# Design review: a minibinder against antibiotic biosynthesis monooxygenase

The target is antibiotic biosynthesis monooxygenase from Alphaproteobacteria.

Target sequence: MCRQWRGWTDPQSAEEYERIVRTEVIPEIEALSLPGFRHIDLMRRDRGDEVEFQTLMWFDSLDAIIAFTGDDYAVSHVPPAAQAVLKRYDARAVHYEVIDRRGQGR

Starting binder sequence: MTDQERLEAMKEEFRELHREYYAINRRFSRILARFRATPEGSPEWERLARKLARIRKHLDAFFRFIQLLGKQIILLAQYIEANQ

Computed backbone of the complex, before any changes:
Amino acid sequence: MCRQWRGWTDPQSAEEYERIVRTEVIPEIEALSLPGFRHIDLMRRDRGDEVEFQTLMWFDSLDAIIAFTGDDYAVSHVPPAAQAVLKRYDARAVHYEVIDRRGQGR
Amino acid sequence: MTDQERLEAMKEEFRELHREYYAINRRFSRILARFRATPEGSPEWERLARKLARIRKHLDAFFRFIQLLGKQIILLAQYIEANQ
């Protein structure tokens, strides 16, 4: 399972958002040691007037996602620290079942 | 109370706590929006800043508590499955 979420900052706030997510948000999630949570990708895309951030969280099952967010698992988990620097963000995360994965040995 | 009944009671509590957490988080978001629209250094700005700090501290602690319950639910579910 992949849980996709996006948030946007003004260009001036992008570095502060990265710092908060890298040093506070992601480490706190990792410290939970949730069974079935595998890893998180933090990605950035410059869009000119704003910066788009995306997280892809990888889980073994829907039950692992529910253990993170509760039964209404699409609801966004946006900590107060992240809200303070985000211009806007997805109210609901998007979830994908992984039906095929092909590694290139790198 | 059986282990299965205990598990279901814990899951119901977990759902209730998550609903409460997200309701408070939405309130934080609304107050933050009002704070951003308030002139810096005004009495209202200072009042809102203190309120946001209190809510943030509560939300952070509340989320950790919910996640501890979530870990207990997973462990109990695994125990029940292993002993069937």

All structures and binding outcomes described here are computed predictions, not measurements.

## 1. Phe63Trp

Phe63Trp, in the binder's second helix, ranks far better than the starting design and becomes the baseline. Phenylalanine lies against target Phe68 and His77, while tryptophan keeps only His77. Elsewhere, binder Gln67 now packs against target Phe68, and binder His18 gains a hydrogen bond to the backbone of target Thr69. The larger ring may help by seating both helices more favorably.

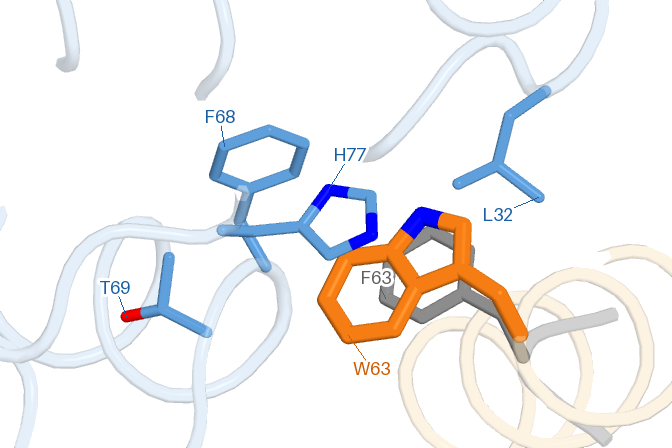
Phe63Trp with the old side chain in gray, the new one in orange, and target Leu32, Phe68, Thr69 and His77 in blue. Each close-up shows one of several predicted models, with close polar atoms joined by dashes; only those that persist from model to model count as bonds in the text.

## 2. Tyr22Gln/Ile74Val

The Tyr22Gln/Ile74Val candidate is far inferior to the baseline by the score. In the first helix, binder Tyr22 hydrogen-bonds to the target's Thr69 backbone and rests against its Val75 and His77; glutamine retains only Val75. In the second, valine keeps target Pro35 but no longer reaches Ala67. Both replacements remove packing surface, and either could be responsible.

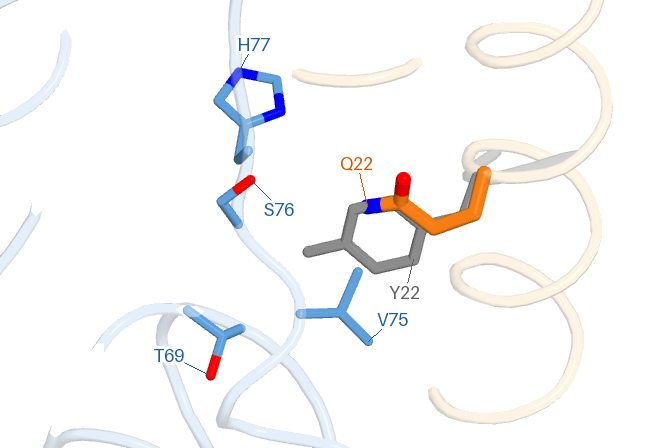
Tyr22Gln beside target Thr69, Val75, Ser76 and His77.

## 3. Phe28Leu

With Phe28Leu, the design ranks far worse. The phenylalanine, in the first helix, spans target Pro80 and Gln83, whereas leucine meets only the proline. Binder Lys71 also stops packing against target Leu32. Hydrophobic character alone seems insufficient here, perhaps because it takes a broad, flat ring to cover both target residues.

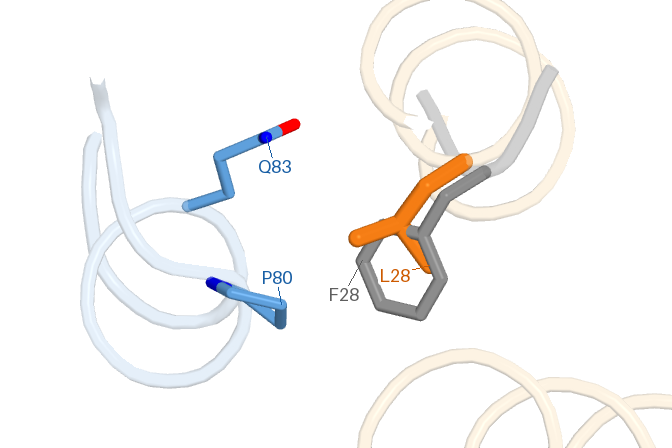
Phe28Leu with target Pro80 and Gln83.

## 4. Phe28Gly/Leu32Gln

Phe28Gly/Leu32Gln ranks far worse than the baseline. Glycine gives up target Pro80 and only grazes Gln83, while glutamine at binder position 32 preserves the leucine's contact with Gln83. Binder Ser29 gains a hydrogen bond to target Tyr89, but several contacts disappear, including the salt bridge from binder Arg64 to target Glu28. The missing ring and glycine's low helix propensity are plausible causes, though the replacements are not separated.

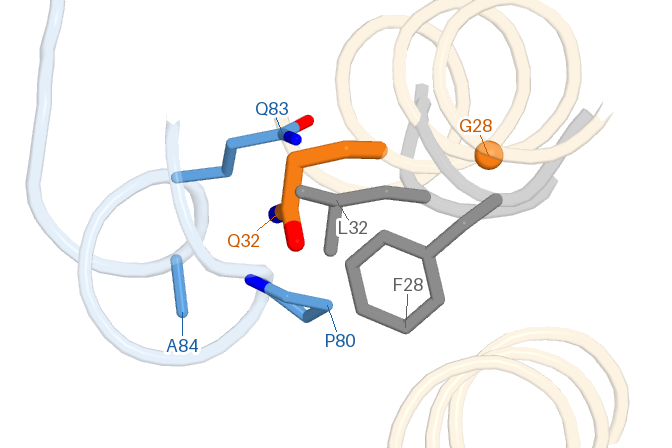
Phe28Gly/Leu32Gln near target Pro80, Gln83 and Ala84.

## 5. Ser29Ala/Trp63Val

By the score, Ser29Ala/Trp63Val is far inferior. In the baseline, binder Ser29 sits at the fringe of target Gln83 and Tyr89, and binder Trp63 leans on target His77. The candidate cannot be placed reliably on the target, so its contacts are unknown. Trading the large ring for a short, branched valine is the likelier problem, but the alanine may contribute.

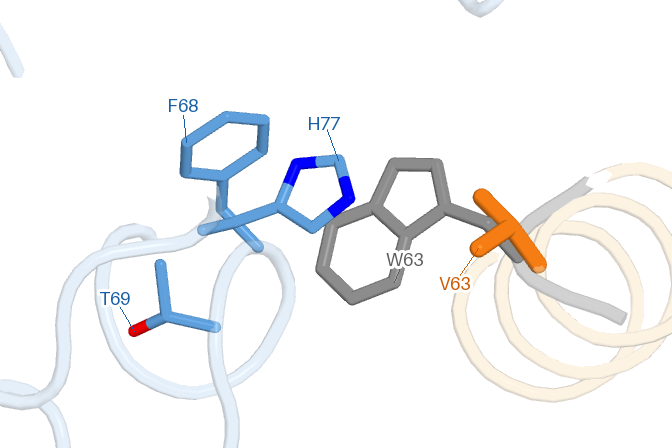
Trp63Val laid onto the baseline's pose, with target Phe68, Thr69 and His77.

## 6. Ile74Leu/Gln78Met

Ile74Leu/Gln78Met ranks better, and both replacements enter the baseline. Toward the end of the second helix, leucine keeps the isoleucine's contacts with target Pro35 and Ala67 and adds target Leu34 and Asp63. Methionine settles against Pro35, which glutamine only brushed. Together they appear to cover this largely nonpolar patch more fully, although neither can be credited alone.

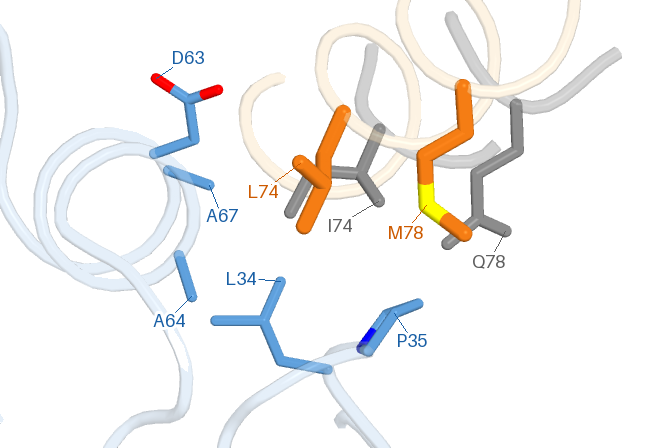
Ile74Leu/Gln78Met with target Leu34, Pro35, Asp63, Ala64 and Ala67.

## 7. His18Gln/Gln67Phe

Against the updated baseline, His18Gln/Gln67Phe ranks far worse. Glutamine at binder position 18 keeps the hydrogen bond to the target's Thr69 backbone but loses the histidine's packing against Thr69 and Gly70. Phenylalanine at 67 retains target Leu32 and Phe68 and adds Leu34. Meanwhile, binder Phe14 parts from target Ala67, and binder Met78 from target Pro35. The local gain may be outweighed by losses elsewhere.

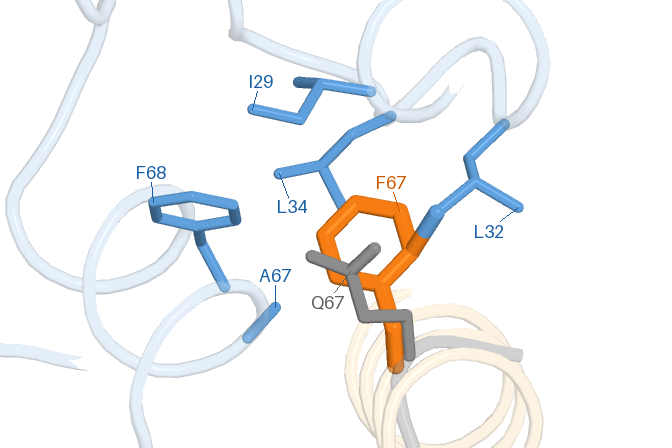
Gln67Phe among target Ile29, Leu32, Leu34, Ala67 and Phe68.

## 8. Gln67Val

The single replacement Gln67Val is far inferior by the score. Glutamine reaches from the second helix to both target Leu32 and Phe68, and valine reaches only Leu32. Binder Tyr22 gains a hydrogen bond, but binder Ser29, Lys71 and Leu74 all lose contacts. Valine is probably too short for this gap, and its branching near the backbone is less suited to a helix.

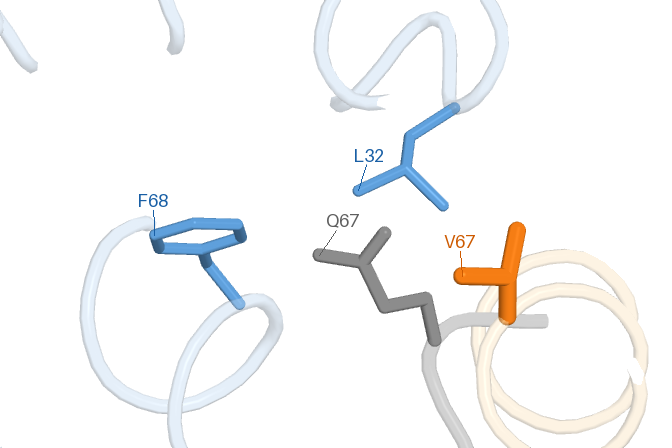
Gln67Val with target Leu32 and Phe68.

## 9. Lys71Glu

Lys71Glu ranks far worse than the baseline. This second-helix lysine hydrogen-bonds to the backbone of target Leu32 and lies along target Leu32, Leu34 and Pro35. Glutamate holds no lasting contact. The likely explanation is that lysine offers both a long nonpolar stem and a donor for a backbone carbonyl, whereas glutamate is shorter and cannot donate that bond.

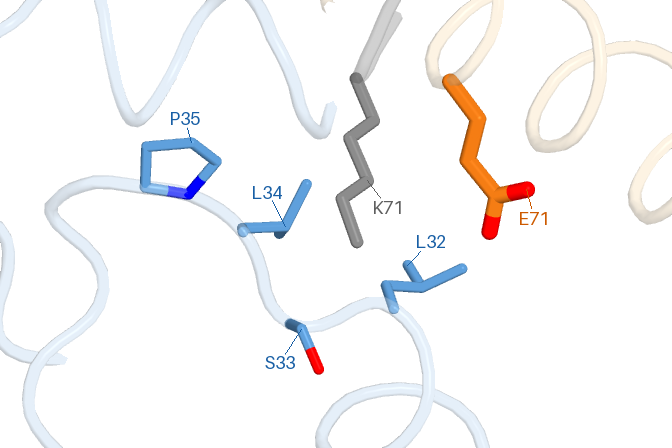
Lys71Glu beside target Leu32, Ser33, Leu34 and Pro35.

## 10. Phe28Ala/Ser29Phe

The score rates Phe28Ala/Ser29Phe far inferior. Alanine loses the ring's contacts with target Pro80 and Gln83. The new phenylalanine only skims Gln83, to which binder Ser29 hydrogen-bonds in the current baseline. One step along a helix turns a side chain by about 100 degrees, which may be why the neighboring ring cannot stand in for the original.

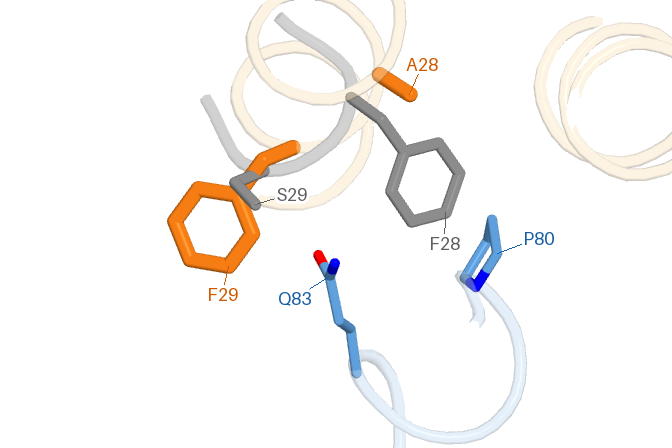
Phe28Ala/Ser29Phe with target Pro80 and Gln83.

## 11. Arg36Thr/Gly70Leu

The candidate carrying Arg36Thr/Gly70Leu ranks far worse. In the baseline, binder Arg36, late in the first helix, hydrogen-bonds to the backbone of target Gln83 and Ala84, while binder Gly70, in the second, makes marginal contact with target Ala67. No dependable arrangement is predicted for the candidate. Threonine may lack arginine's reach, leucine may crowd the interface, or both.

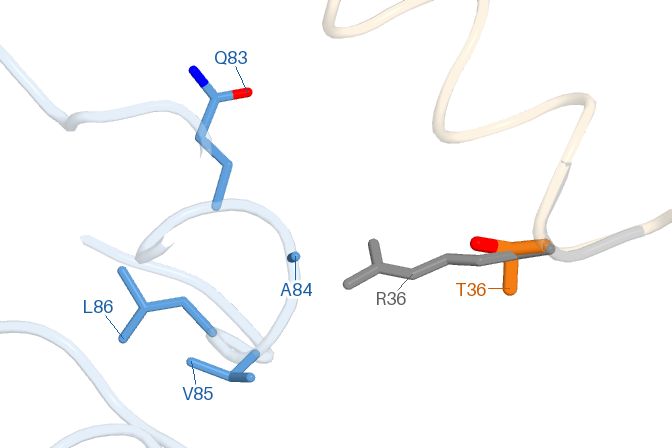
Arg36Thr laid onto the baseline's pose, with target Gln83, Ala84, Val85 and Leu86.

## 12. Lys71Ser

Lys71Ser is far inferior to the baseline by the score. Serine just brushes target Leu32 and Leu34, without the lysine's backbone hydrogen bond or its contact with target Pro35. Nearby, binder Leu74 loses target Leu34 and Asp63. Since a neutral residue also fares poorly, lost reach seems a more general explanation than the charge reversal in Lys71Glu.

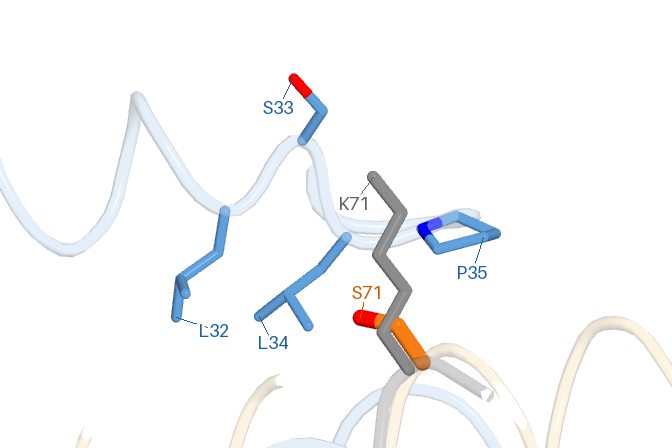
Lys71Ser with target Leu32, Ser33, Leu34 and Pro35.

## 13. His58Phe

His58Phe ranks about the same as the baseline and is not carried forward. Neither side chain at this second-helix position has a persistent contact with the target, which probably explains why the change in chemistry matters so little.

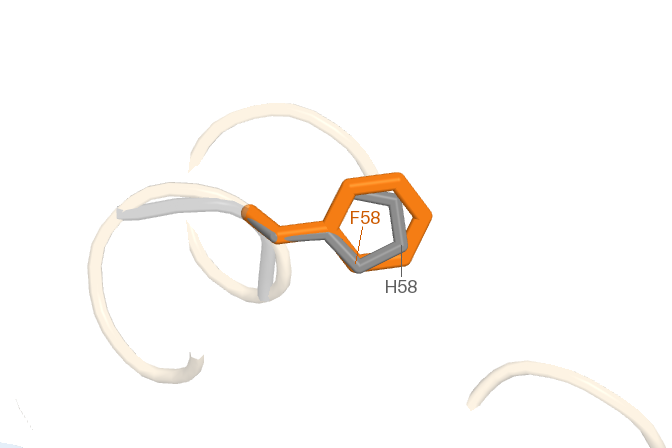
His58Phe, with no target residue close enough to be drawn.

## 14. Tyr22Glu/Trp63His

Together, Tyr22Glu/Trp63His rank far worse. Glutamate exchanges the tyrosine's contact with target Val75 for packing and a hydrogen bond at target His77. However, histidine at binder position 63 hardly reaches His77, binder Tyr21 loses its hold on that residue, and binder His18 loses its bond to target Thr69. The new polar contact apparently cannot replace the aromatic packing, though the cost of each replacement is unresolved.

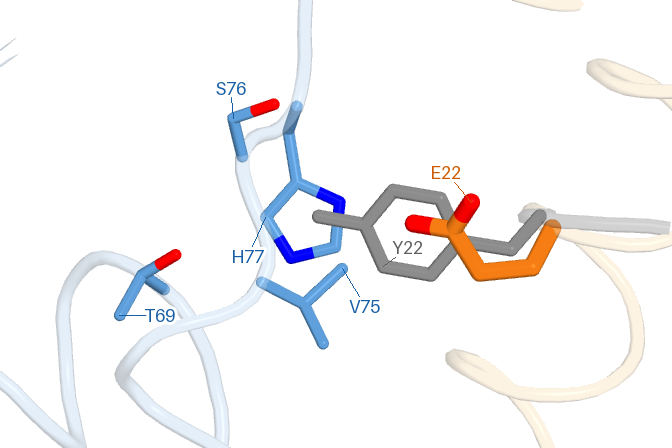
Tyr22Glu near target Thr69, Val75, Ser76 and His77.

## 15. Gly70Leu

On its own, Gly70Leu ranks far worse than the baseline. The binder adopts a different pose, with leucine against target Pro27 and Glu28, whereas glycine lay near target Ala67. This suggests that the original pose has no room for a bulky side chain here. The leucine could therefore account for candidate 11's result, leaving the effect of Arg36Thr unknown.

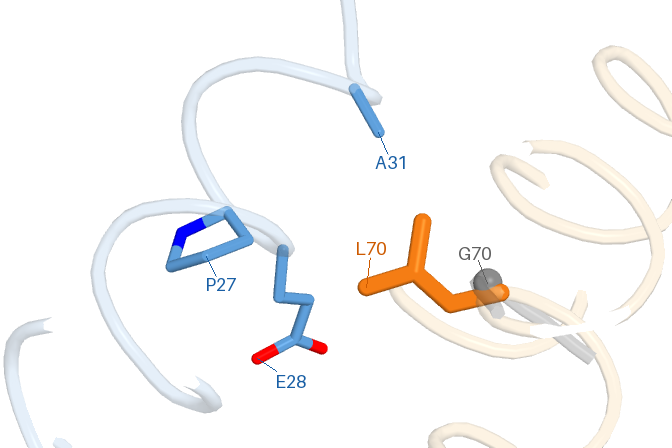
Gly70Leu with the old binder laid onto the new pose, beside target Pro27, Glu28 and Ala31.

## 16. Arg56Ala/Asp60Val

Arg56Ala/Asp60Val is superior by the score and becomes the baseline. In the second helix, alanine gives up the arginine's salt bridge to target Glu24 and its contact with target Ala81, but stays against Pro80. Valine packs against that same proline, which aspartate scarcely reached. Nonpolar surroundings for Pro80 may be worth more than the salt bridge, although the gain belongs to the pair.

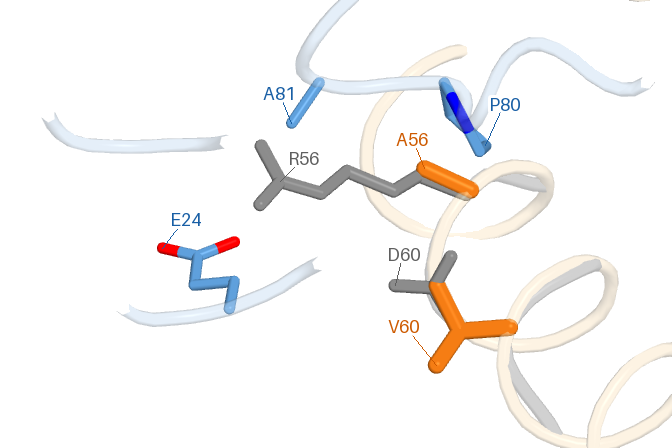
Arg56Ala/Asp60Val with target Glu24, Pro80 and Ala81.

## 17. Lys71Tyr

Compared with this baseline, Lys71Tyr ranks far worse. Tyrosine maintains none of the lysine's contacts with target Leu32, Leu34 and Pro35. Binder Tyr22 and Asn25 gain hydrogen bonds to the target backbone, but other contacts go, including the bond from binder Trp63 to target His77. Size alone is evidently not enough; a rigid ring probably cannot follow the path of lysine's flexible chain.

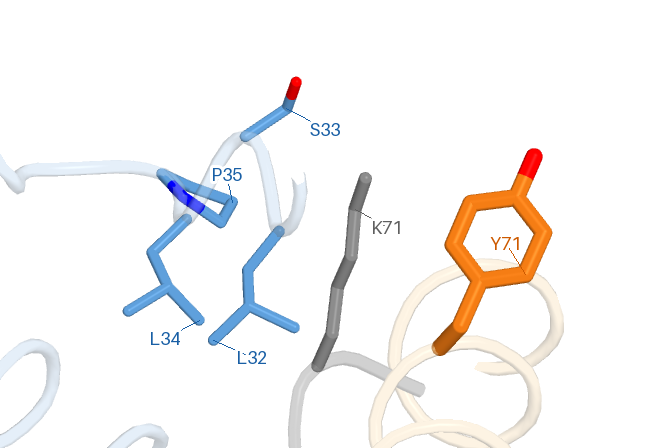
Lys71Tyr next to target Leu32, Ser33, Leu34 and Pro35.

## 18. Val60Leu/Leu75Met

Val60Leu/Leu75Met is inferior by the score, and the baseline stands. Leucine at binder position 60 does not sustain the valine's contact with target Pro80, while position 75 remains at the margin of target Pro35 with either residue. Binder Gln67 gains packing against target Phe68, but binder Trp63 loses its hydrogen bond to target His77. The contacts suggest a poorer fit at 60 without ruling out an effect at 75.

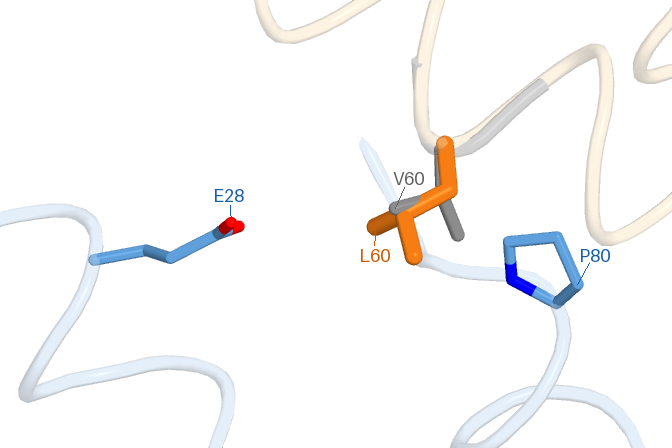
Val60Leu with target Glu28 and Pro80.

## The resulting design

Candidate 16 is the best overall and ranks far better than the start. It carries Arg56Ala/Asp60Val/Phe63Trp/Ile74Leu/Gln78Met, all in the second helix, and its interface is predicted with confidence.

Final sequence: MTDQERLEAMKEEFRELHREYYAINRRFSRILARFRATPEGSPEWERLARKLARIAKHLVAFWRFIQLLGKQILLLAMYIEANQ

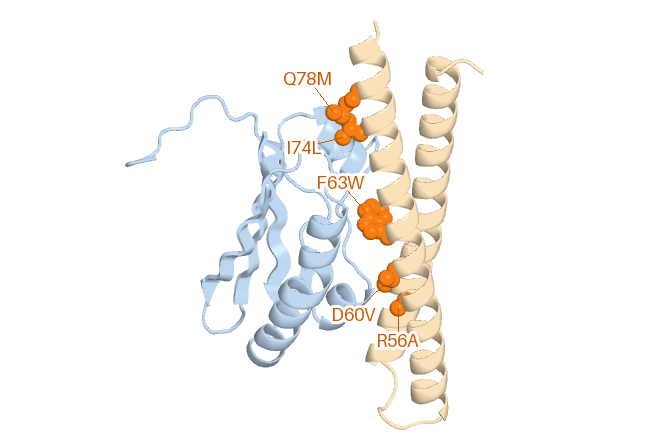
The whole final complex, with the target in pale blue, the binder in pale orange and the side chains that differ from the start as orange spheres.

## What this target wants from a binder

The predictions favor large aromatic side chains at binder position 63, where tryptophan packs against and hydrogen-bonds to target His77, and at 28, where phenylalanine covers target Pro80 and Gln83. They favor long, flexible polar residues beside target Leu32: binder Gln67, which also reaches the backbone of target Phe68, and binder Lys71, which ranks far better than glutamate, serine or tyrosine. At binder position 70, glycine is strongly preferred to leucine. Each of these preferences rests on a replacement tested alone.

Paired replacements suggest nonpolar cover for the target's prolines, with binder Ala56 and Val60 at Pro80, and binder Leu74 and Met78 at Pro35. Binder His18, Tyr22 and Arg36 are reasonable to retain for their modelled contacts around target Thr69, Val75 and Gln83, respectively, though none is varied alone.

The predictions weigh against shrinking the rings at binder positions 28 and 63, shortening Gln67, replacing Lys71 or adding bulk at 70. They favor judging a side chain by the fit of the whole interface, since several candidates gain a hydrogen bond or a packing contact and still rank far worse.